# Shaping a nanobody against ribosomal protein bS20

The target was bS20, a protein of the small ribosomal subunit, from the Bacteroidota/Chlorobiota group. The site was a helical surface mixing hydrophobic, amide and charged side chains.

Target sequence: MPLHKSAEKRLRQAARRNERNRARKKELKGVLKNMQKLIDANAAKSEVEAAYKAAVQKLDRLGVKRYIHPNKASRKKAQLTKALNNYTPTAS

Starting nanobody: QLQLVESGGGLVQAGGSMRLSCAASRNILGLDIGWHRQAPGKQRELVAKIDDGGTSYADSVKGRFTISRDNTKNTVYLQMNSLKVEDTAVYYCAAENLLDEWAYWGQGTQVTVSS

Folding the sequences together gives this model.
Amino acid sequence: MPLHKSAEKRLRQAARRNERNRARKKELKGVLKNMQKLIDANAAKSEVEAAYKAAVQKLDRLGVKRYIHPNKASRKKAQLTKALNNYTPTAS
Amino acid sequence: QLQLVESGGGLVQAGGSMRLSCAASRNILGLDIGWHRQAPGKQRELVAKIDDGGTSYADSVKGRFTISRDNTKNTVYLQMNSLKVEDTAVYYCAAENLLDEWAYWGQGTQVTVSS
């Protein structure tokens, strides 16, 4: 008979997967929040573009790894691209 | 920092029409913009939303309200027709941030519909 995982082992593995999923969502939220913070602070477009690239890179990686649905990743990337393209820092 | 300013509210007879305006302090292309309303003692509710994919409406206002955008003026409008007393509320213009949160709010404009 092949060896089977115990119910206790499966519960521990599920908990680790859940924690990794939470961590990945938090990382995505962090890069999005950083881009938003720079826009709200009227930062130079080059700074916003750097945050945009970091956010797109994270979305691409999470979509490839299936931590998020690829269609959701694509929709968010389109939103970020429009935000960057339409961003003009205000002179003050 | 995005500032939103509503205008166009006031007193109107039931069955009448009114157009609200929401002027933005910067380019709003690519932002999701929504009109919310809050009647006294009620929770704020989204009544109309516009994004690049189209418009959407609460069931209570479908067919009566129309949201639109003038990109050359960075202004969003809410055309309200066939107004009812239950439409009486403070109307707020709001925009979503990149985290899909309603993060930018105007100060609101009062709409009062009298019978």
């Amino acid at each position: 008979m092949p060896l089977h995982k115990s119910a206790e082992k499966r519960l521990r593995q599920a908990a680790r997967r859940n924690e990794r999923n939470r961590a990945r969502k938090k990382e995505l939220k962090g890069v999005l929040k950083n881009m938003q913070k720079l826009i709200d602070a009227n930062a130079a477009k080059s700074e916003v573009e750097a945050a945009y690239k970091a956010a797109v890179q994270k979305l691409d990686r999470l979509g490839v790894k299936r931590y998020i649905h690829p269609n959701k990743a694509s929709r968010k990337k389109a939103q970020l691209t429009k935000a960057l393209n339409n961003y003009t820092p205000t002179a003050s | 920092q995005l500032q939103l300013v509503e205008s166009g509210g006031g007193l109107v007879q039931a069955g009448g029409s009114m157009r609200l305006s929401c002027a933005a302090s910067r380019n709003i292309l690519g932002l999701d913009i929504g009109w919310h309303r809050q009647a006294p003692g009620k929770q704020r509710e989204l009544v109309a939303k516009i994004d690049d994919g189209g418009t959407s409406y609460a069931d209570s206002v479908k067919g009566r309200f129309t949201i639109s955008r003038d990109n050359t003026k960075n202004t969003v409008y809410l055309q309200m027709n066939s107004l009812k007393v239950e439409d009486t509320a403070v109307y707020y213009c709001a925009a979503e941030n990149l985290l899909d949160e309603w993060a930018y709010w105007g100060q609101g404009t009062q709409v009062t519909v009298s019978s």

All structures and outcomes here were computed rather than measured, so they are plausible but untested predictions. Residues are numbered sequentially along each chain, not by an antibody scheme.

Initially, the binder's CDR3 loop placed L98 against target M35, Q36, Q79 and L80, while CDR1 reached target N86. Each variant was compared with the parent sequence, meaning the best design up to that point.

## 1. L29→V and L98→F

With L29→V in CDR1 and L98→F in CDR3, predicted affinity was higher, and this variant became the parent sequence. F98 kept leucine's contacts, including backbone hydrogen bonds to target Q36 and K76, and also reached L32, I39 and A83. Binder V29 still touched target N86 but lost a backbone hydrogen bond to it. The ring probably filled the hydrophobic patch better, although neither replacement was tested alone.

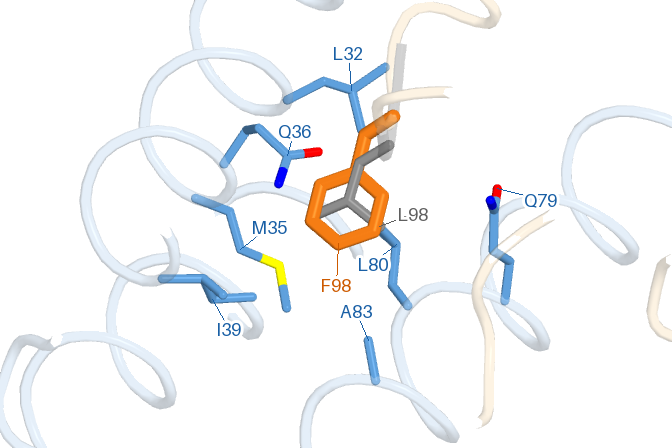
L98→F beside target L32, M35, I39, L80 and A83, with the old side chain gray, the new one orange and target residues blue. In every panel, a dashed line is a polar contact in that particular model; some don't hold up in repeat predictions, and the text doesn't count them.

## 2. R26→Y, N27→F and G30→N

The CDR1 replacements R26→Y, N27→F and G30→N were predicted to diminish binding. F27 settled against target N86, N30 met target K82 and A83, and binder D32 gained a salt bridge to target R75. However, neutral Y26 could not reproduce arginine's salt bridge to target D40, a loss that may have outweighed those gains.

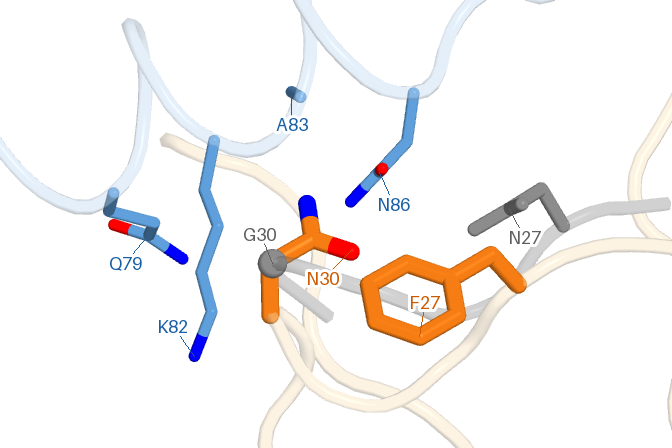
G30→N and N27→F near target Q79, K82, A83 and N86.

## 3. R26→Y and V29→W

Pairing R26→Y with V29→W lowered predicted affinity. Tryptophan spanned target K82 and N86, but Y26 only grazed target I39 and D40. The missing salt bridge, shared with variant 2, was again a likely cause.

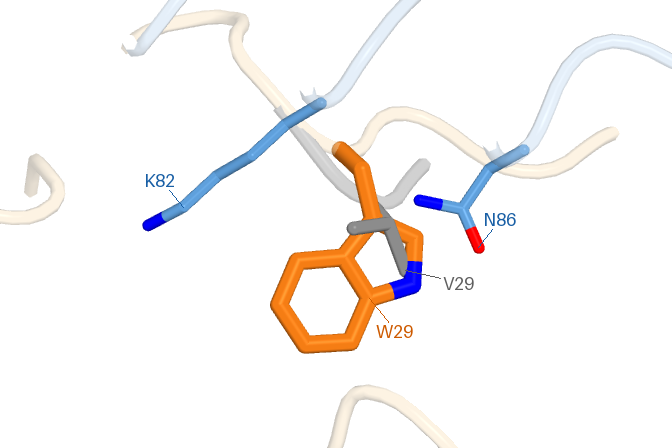
V29→W beside target K82 and N86.

## 4. V29→L, N97→T and L99→G

For V29→L, N97→T and L99→G, predicted affinity was lower. L29 added contact with target K82, and T97 stayed against target Q36. Binder L99 had rested on target K29, L32 and K33, whereas glycine merely brushed L32. Removing that side chain probably cost packing and may have loosened the loop.

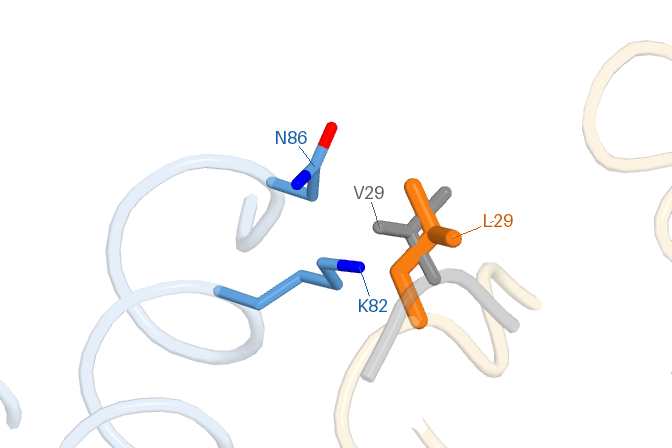
V29→L beside target K82 and N86.

## 5. D100→E and Y104→N

Together, D100→E and Y104→N in CDR3 were predicted to diminish binding sharply. E100 preserved the salt bridge to target K76. Tyrosine had hydrogen-bonded to target Q36 and D40, but the shorter asparagine made no lasting contact, making position 104 the likelier source of the loss.

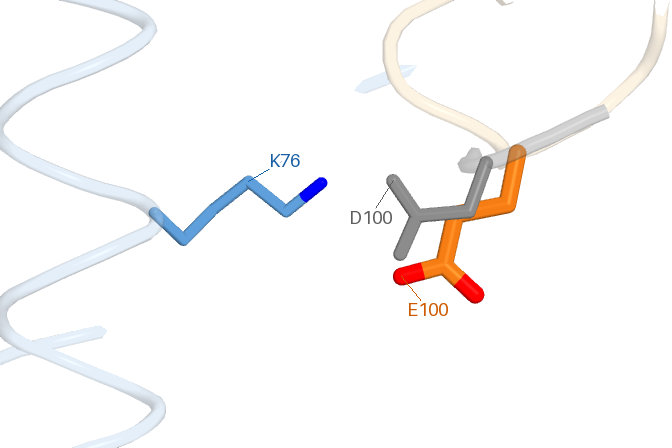
D100→E beside target K76.

## 6. D52→T and F98→L

The variant carrying D52→T in CDR2 and F98→L had lower predicted affinity. T52 still touched target K82 but lacked the charge for a salt bridge. Leucine gave up the ring's contacts with target L32, I39 and A83. Either loss could have contributed.

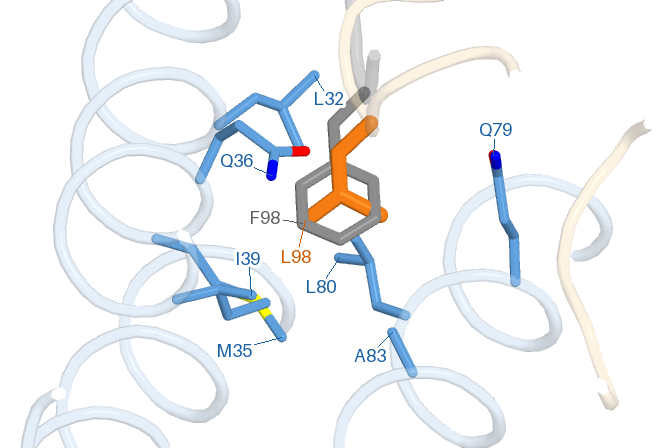
F98→L among target L32, M35, I39, L80 and A83.

## 7. G30→A and G54→R

G30→A in CDR1 and G54→R in CDR2 were predicted to boost binding, and both entered the parent sequence. A30 retained the backbone hydrogen bond to target Q79 and added packing against K82 and A83, while binder V29 also reached target K82. A methyl group apparently suited this spot on the helix. R54 had no persistent target contact, though an indirect contribution remained possible.

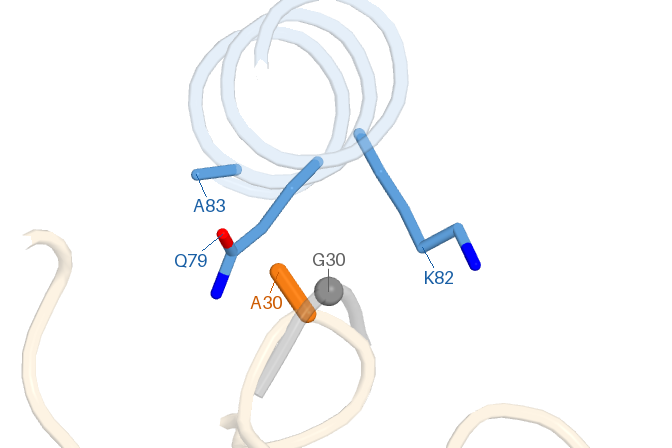
G30→A beside target Q79, K82 and A83.

## 8. F98→S and D100→S

After F98→S and D100→S, predicted affinity was much lower. The variant could not be placed reliably on the target, so its contacts were unknown. Small, neutral serines presumably replaced neither the ring's hydrophobic packing nor the salt bridge to target K76.

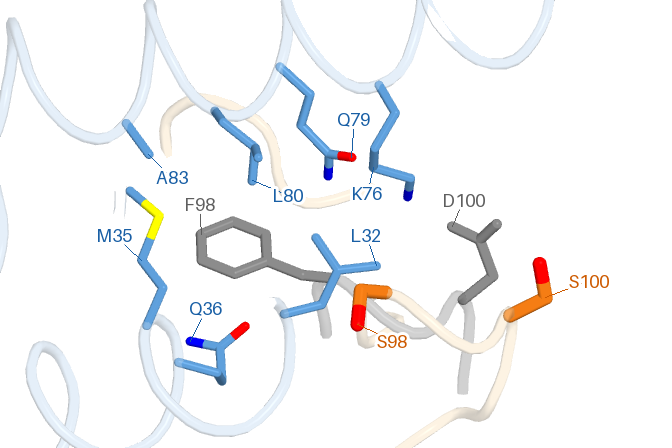
F98→S and D100→S, overlaid on the parent's pose, near target L32, M35, K76 and L80.

## 9. D32→N and F98→H

Combining D32→N in CDR1 with F98→H gave far lower predicted affinity. N32 lost the salt bridge to target R75. H98 kept the backbone hydrogen bonds but packed only against target L80, suggesting that a smaller, more polar ring fitted this patch poorly.

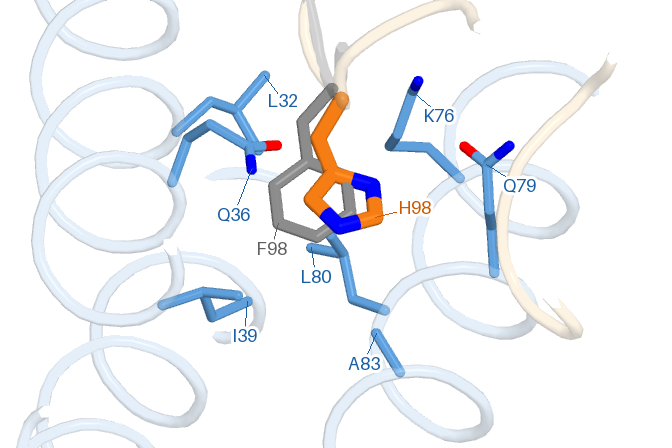
F98→H among target L32, Q36, I39, K76 and L80.

## 10. A30→G and F98→L

The reversions A30→G and F98→L were predicted to diminish binding greatly. G30 only skimmed target Q79 and K82, and binder V29 lost its contact with K82. L98 no longer packed against target L32, I39, Q79 or A83. Both original side chains had touched target A83, so trimming them together may have weakened a shared patch.

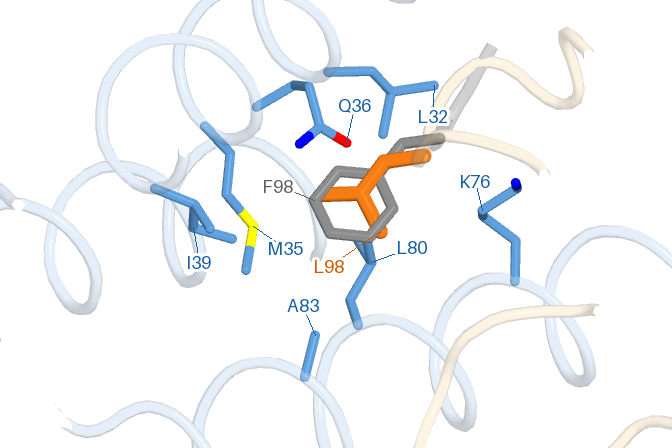
F98→L near target L32, M35, I39, L80 and A83.

## 11. D32→A, I33→V and L99→N

With D32→A, I33→V and L99→N, predicted affinity was higher, and all three joined the parent sequence. N99 gave up contact with target K33 but stayed against K29 and L32, and formed a hydrogen bond to the K29 backbone. Binder E101 gained a salt bridge to that same lysine. These polar links may have offset the lost salt bridge between binder D32 and target R75. Neither A32 nor V33 contacted the target steadily, leaving their roles unclear.

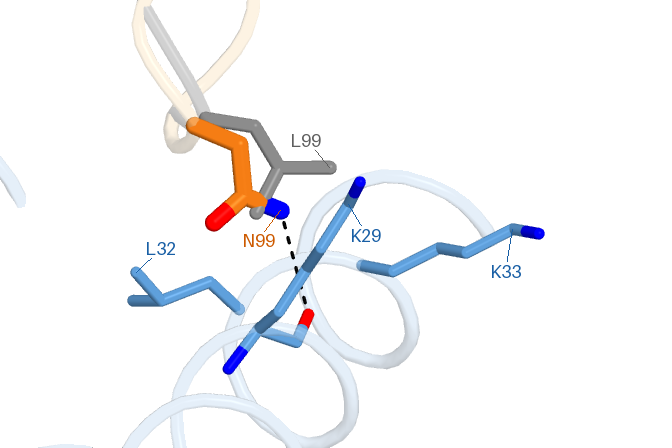
L99→N beside target K29, L32 and K33.

## 12. N97→M and N99→D

N97→M with N99→D lowered predicted affinity substantially. M97 kept contact with target Q36 and added K33. D99 remained against target K29 and L32 but lost the hydrogen bond, plausibly because aspartate, unlike asparagine, has no side-chain donor for a backbone carbonyl. Methionine's share of the loss could not be separated.

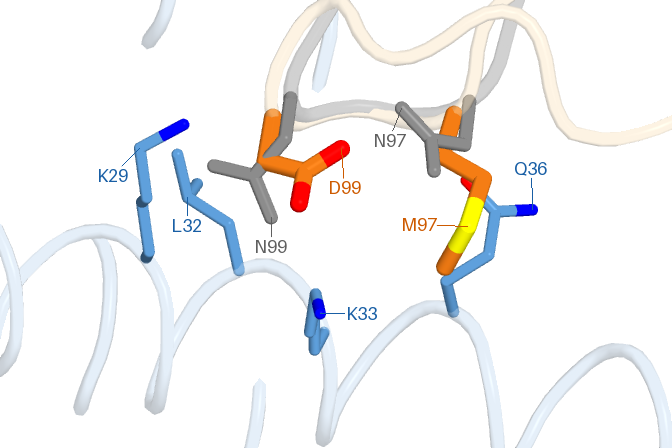
N99→D and N97→M near target K29, L32, K33 and Q36.

## 13. V29→L, N97→R and F98→E

The set V29→L, N97→R and F98→E was predicted to diminish binding severely. No dependable pose emerged to explain the result. Placing a charged glutamate where phenylalanine had covered target L32, M35, I39 and L80 was a plausible cause.

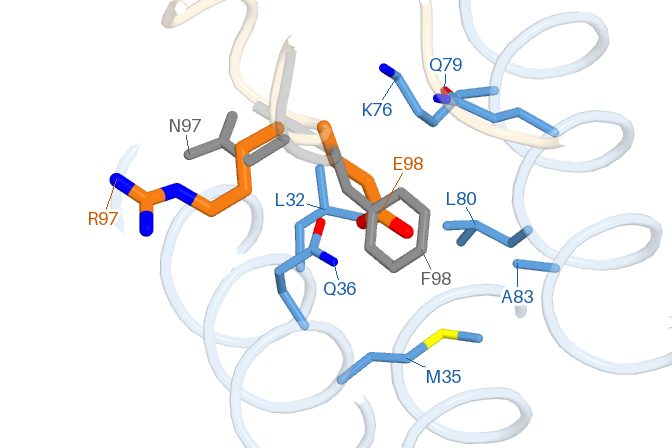
F98→E and N97→R, overlaid on the parent's pose, near target L32, M35, Q36 and L80.

## 14. L31→S, D52→Y and F98→T

For L31→S, D52→Y and F98→T, predicted affinity was far lower, and the binder's placement was uncertain. Binder L31 had touched the target only lightly. Losing the ring at 98 and the charge that paired binder D52 with target K82 probably mattered more.

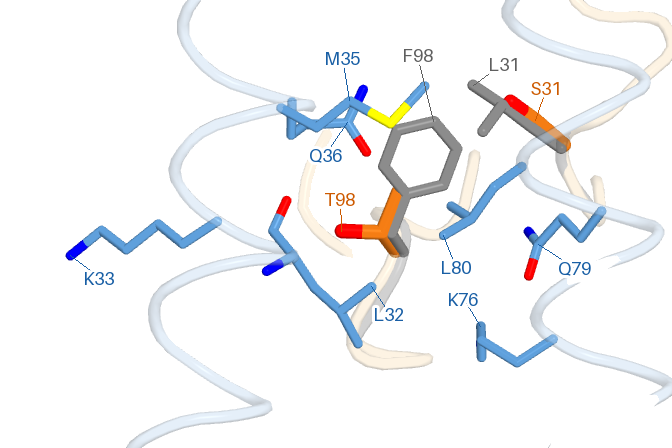
F98→T and L31→S, overlaid on the parent's pose, near target M35, Q36, Q79 and L80.

## 15. N97→E and Y104→E

Introducing N97→E and Y104→E was predicted to diminish binding markedly. Both glutamates lay near target D40, where their like charges probably repelled it. Tyrosine's hydrogen bonds and packing with target Q36 and D40 disappeared, and binder N99 also lost its hold on target K29 and L32.

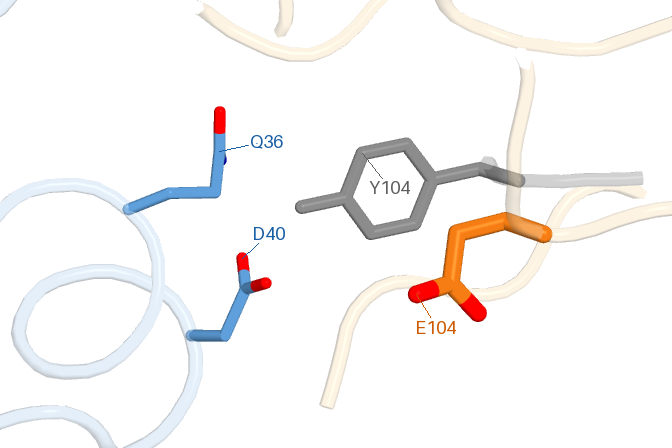
Y104→E beside target Q36 and D40.

## 16. N27→L and V29→D

N27→L and V29→D left predicted affinity essentially unchanged, and the parent sequence was retained. L27 made fuller contact with target N86. D29 stayed against target K82 and exchanged packing on N86 for a hydrogen bond. This part of the site seemed to tolerate different chemistries, though opposing effects might have cancelled.

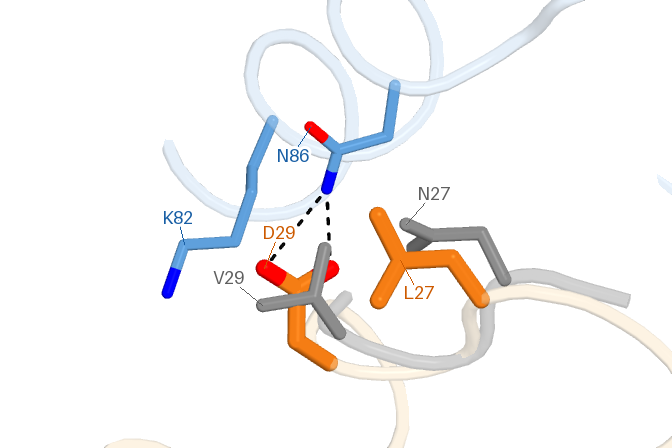
V29→D and N27→L beside target K82 and N86.

## The final design and the target's preferences

Variant 11 was the best design, with much higher predicted affinity than the start. It carried L29→V, G30→A, D32→A, I33→V, G54→R, L98→F and L99→N.

Final sequence: QLQLVESGGGLVQAGGSMRLSCAASRNIVALAVGWHRQAPGKQRELVAKIDDGRTSYADSVKGRFTISRDNTKNTVYLQMNSLKVEDTAVYYCAAENFNDEWAYWGQGTQVTVSS

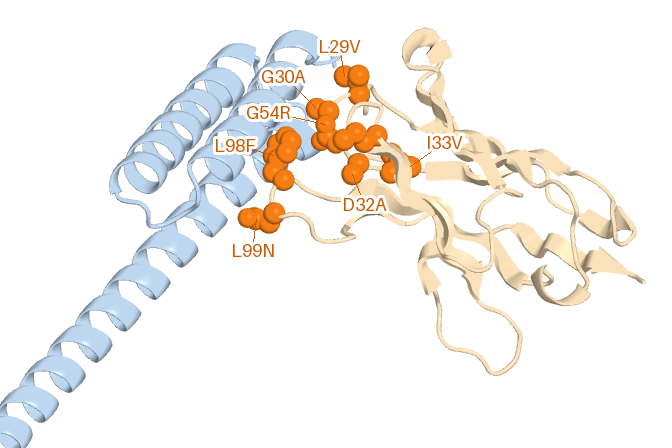
The final complex, with the target pale blue, the binder pale orange and side chains that differ from the start as orange spheres.

The predictions favored an interface centered on a hydrophobic ring at binder position 98, covering target L32, M35, I39, L80 and A83. Around it, they favored a small alanine at 30, a hydrogen-bond donor such as asparagine at 99, and tyrosine at 104 against target Q36 and D40. Complementary charges completed the pattern, with binder R26, D52, D100 and E101 pairing with target D40, K82, K76 and K29, respectively.

The predictions disfavored smaller or polar residues at 98, glycine or aspartate at 99, loss of R26, and acidic side chains near target D40. Because replacements always came in groups, each of these preferences remained an inference.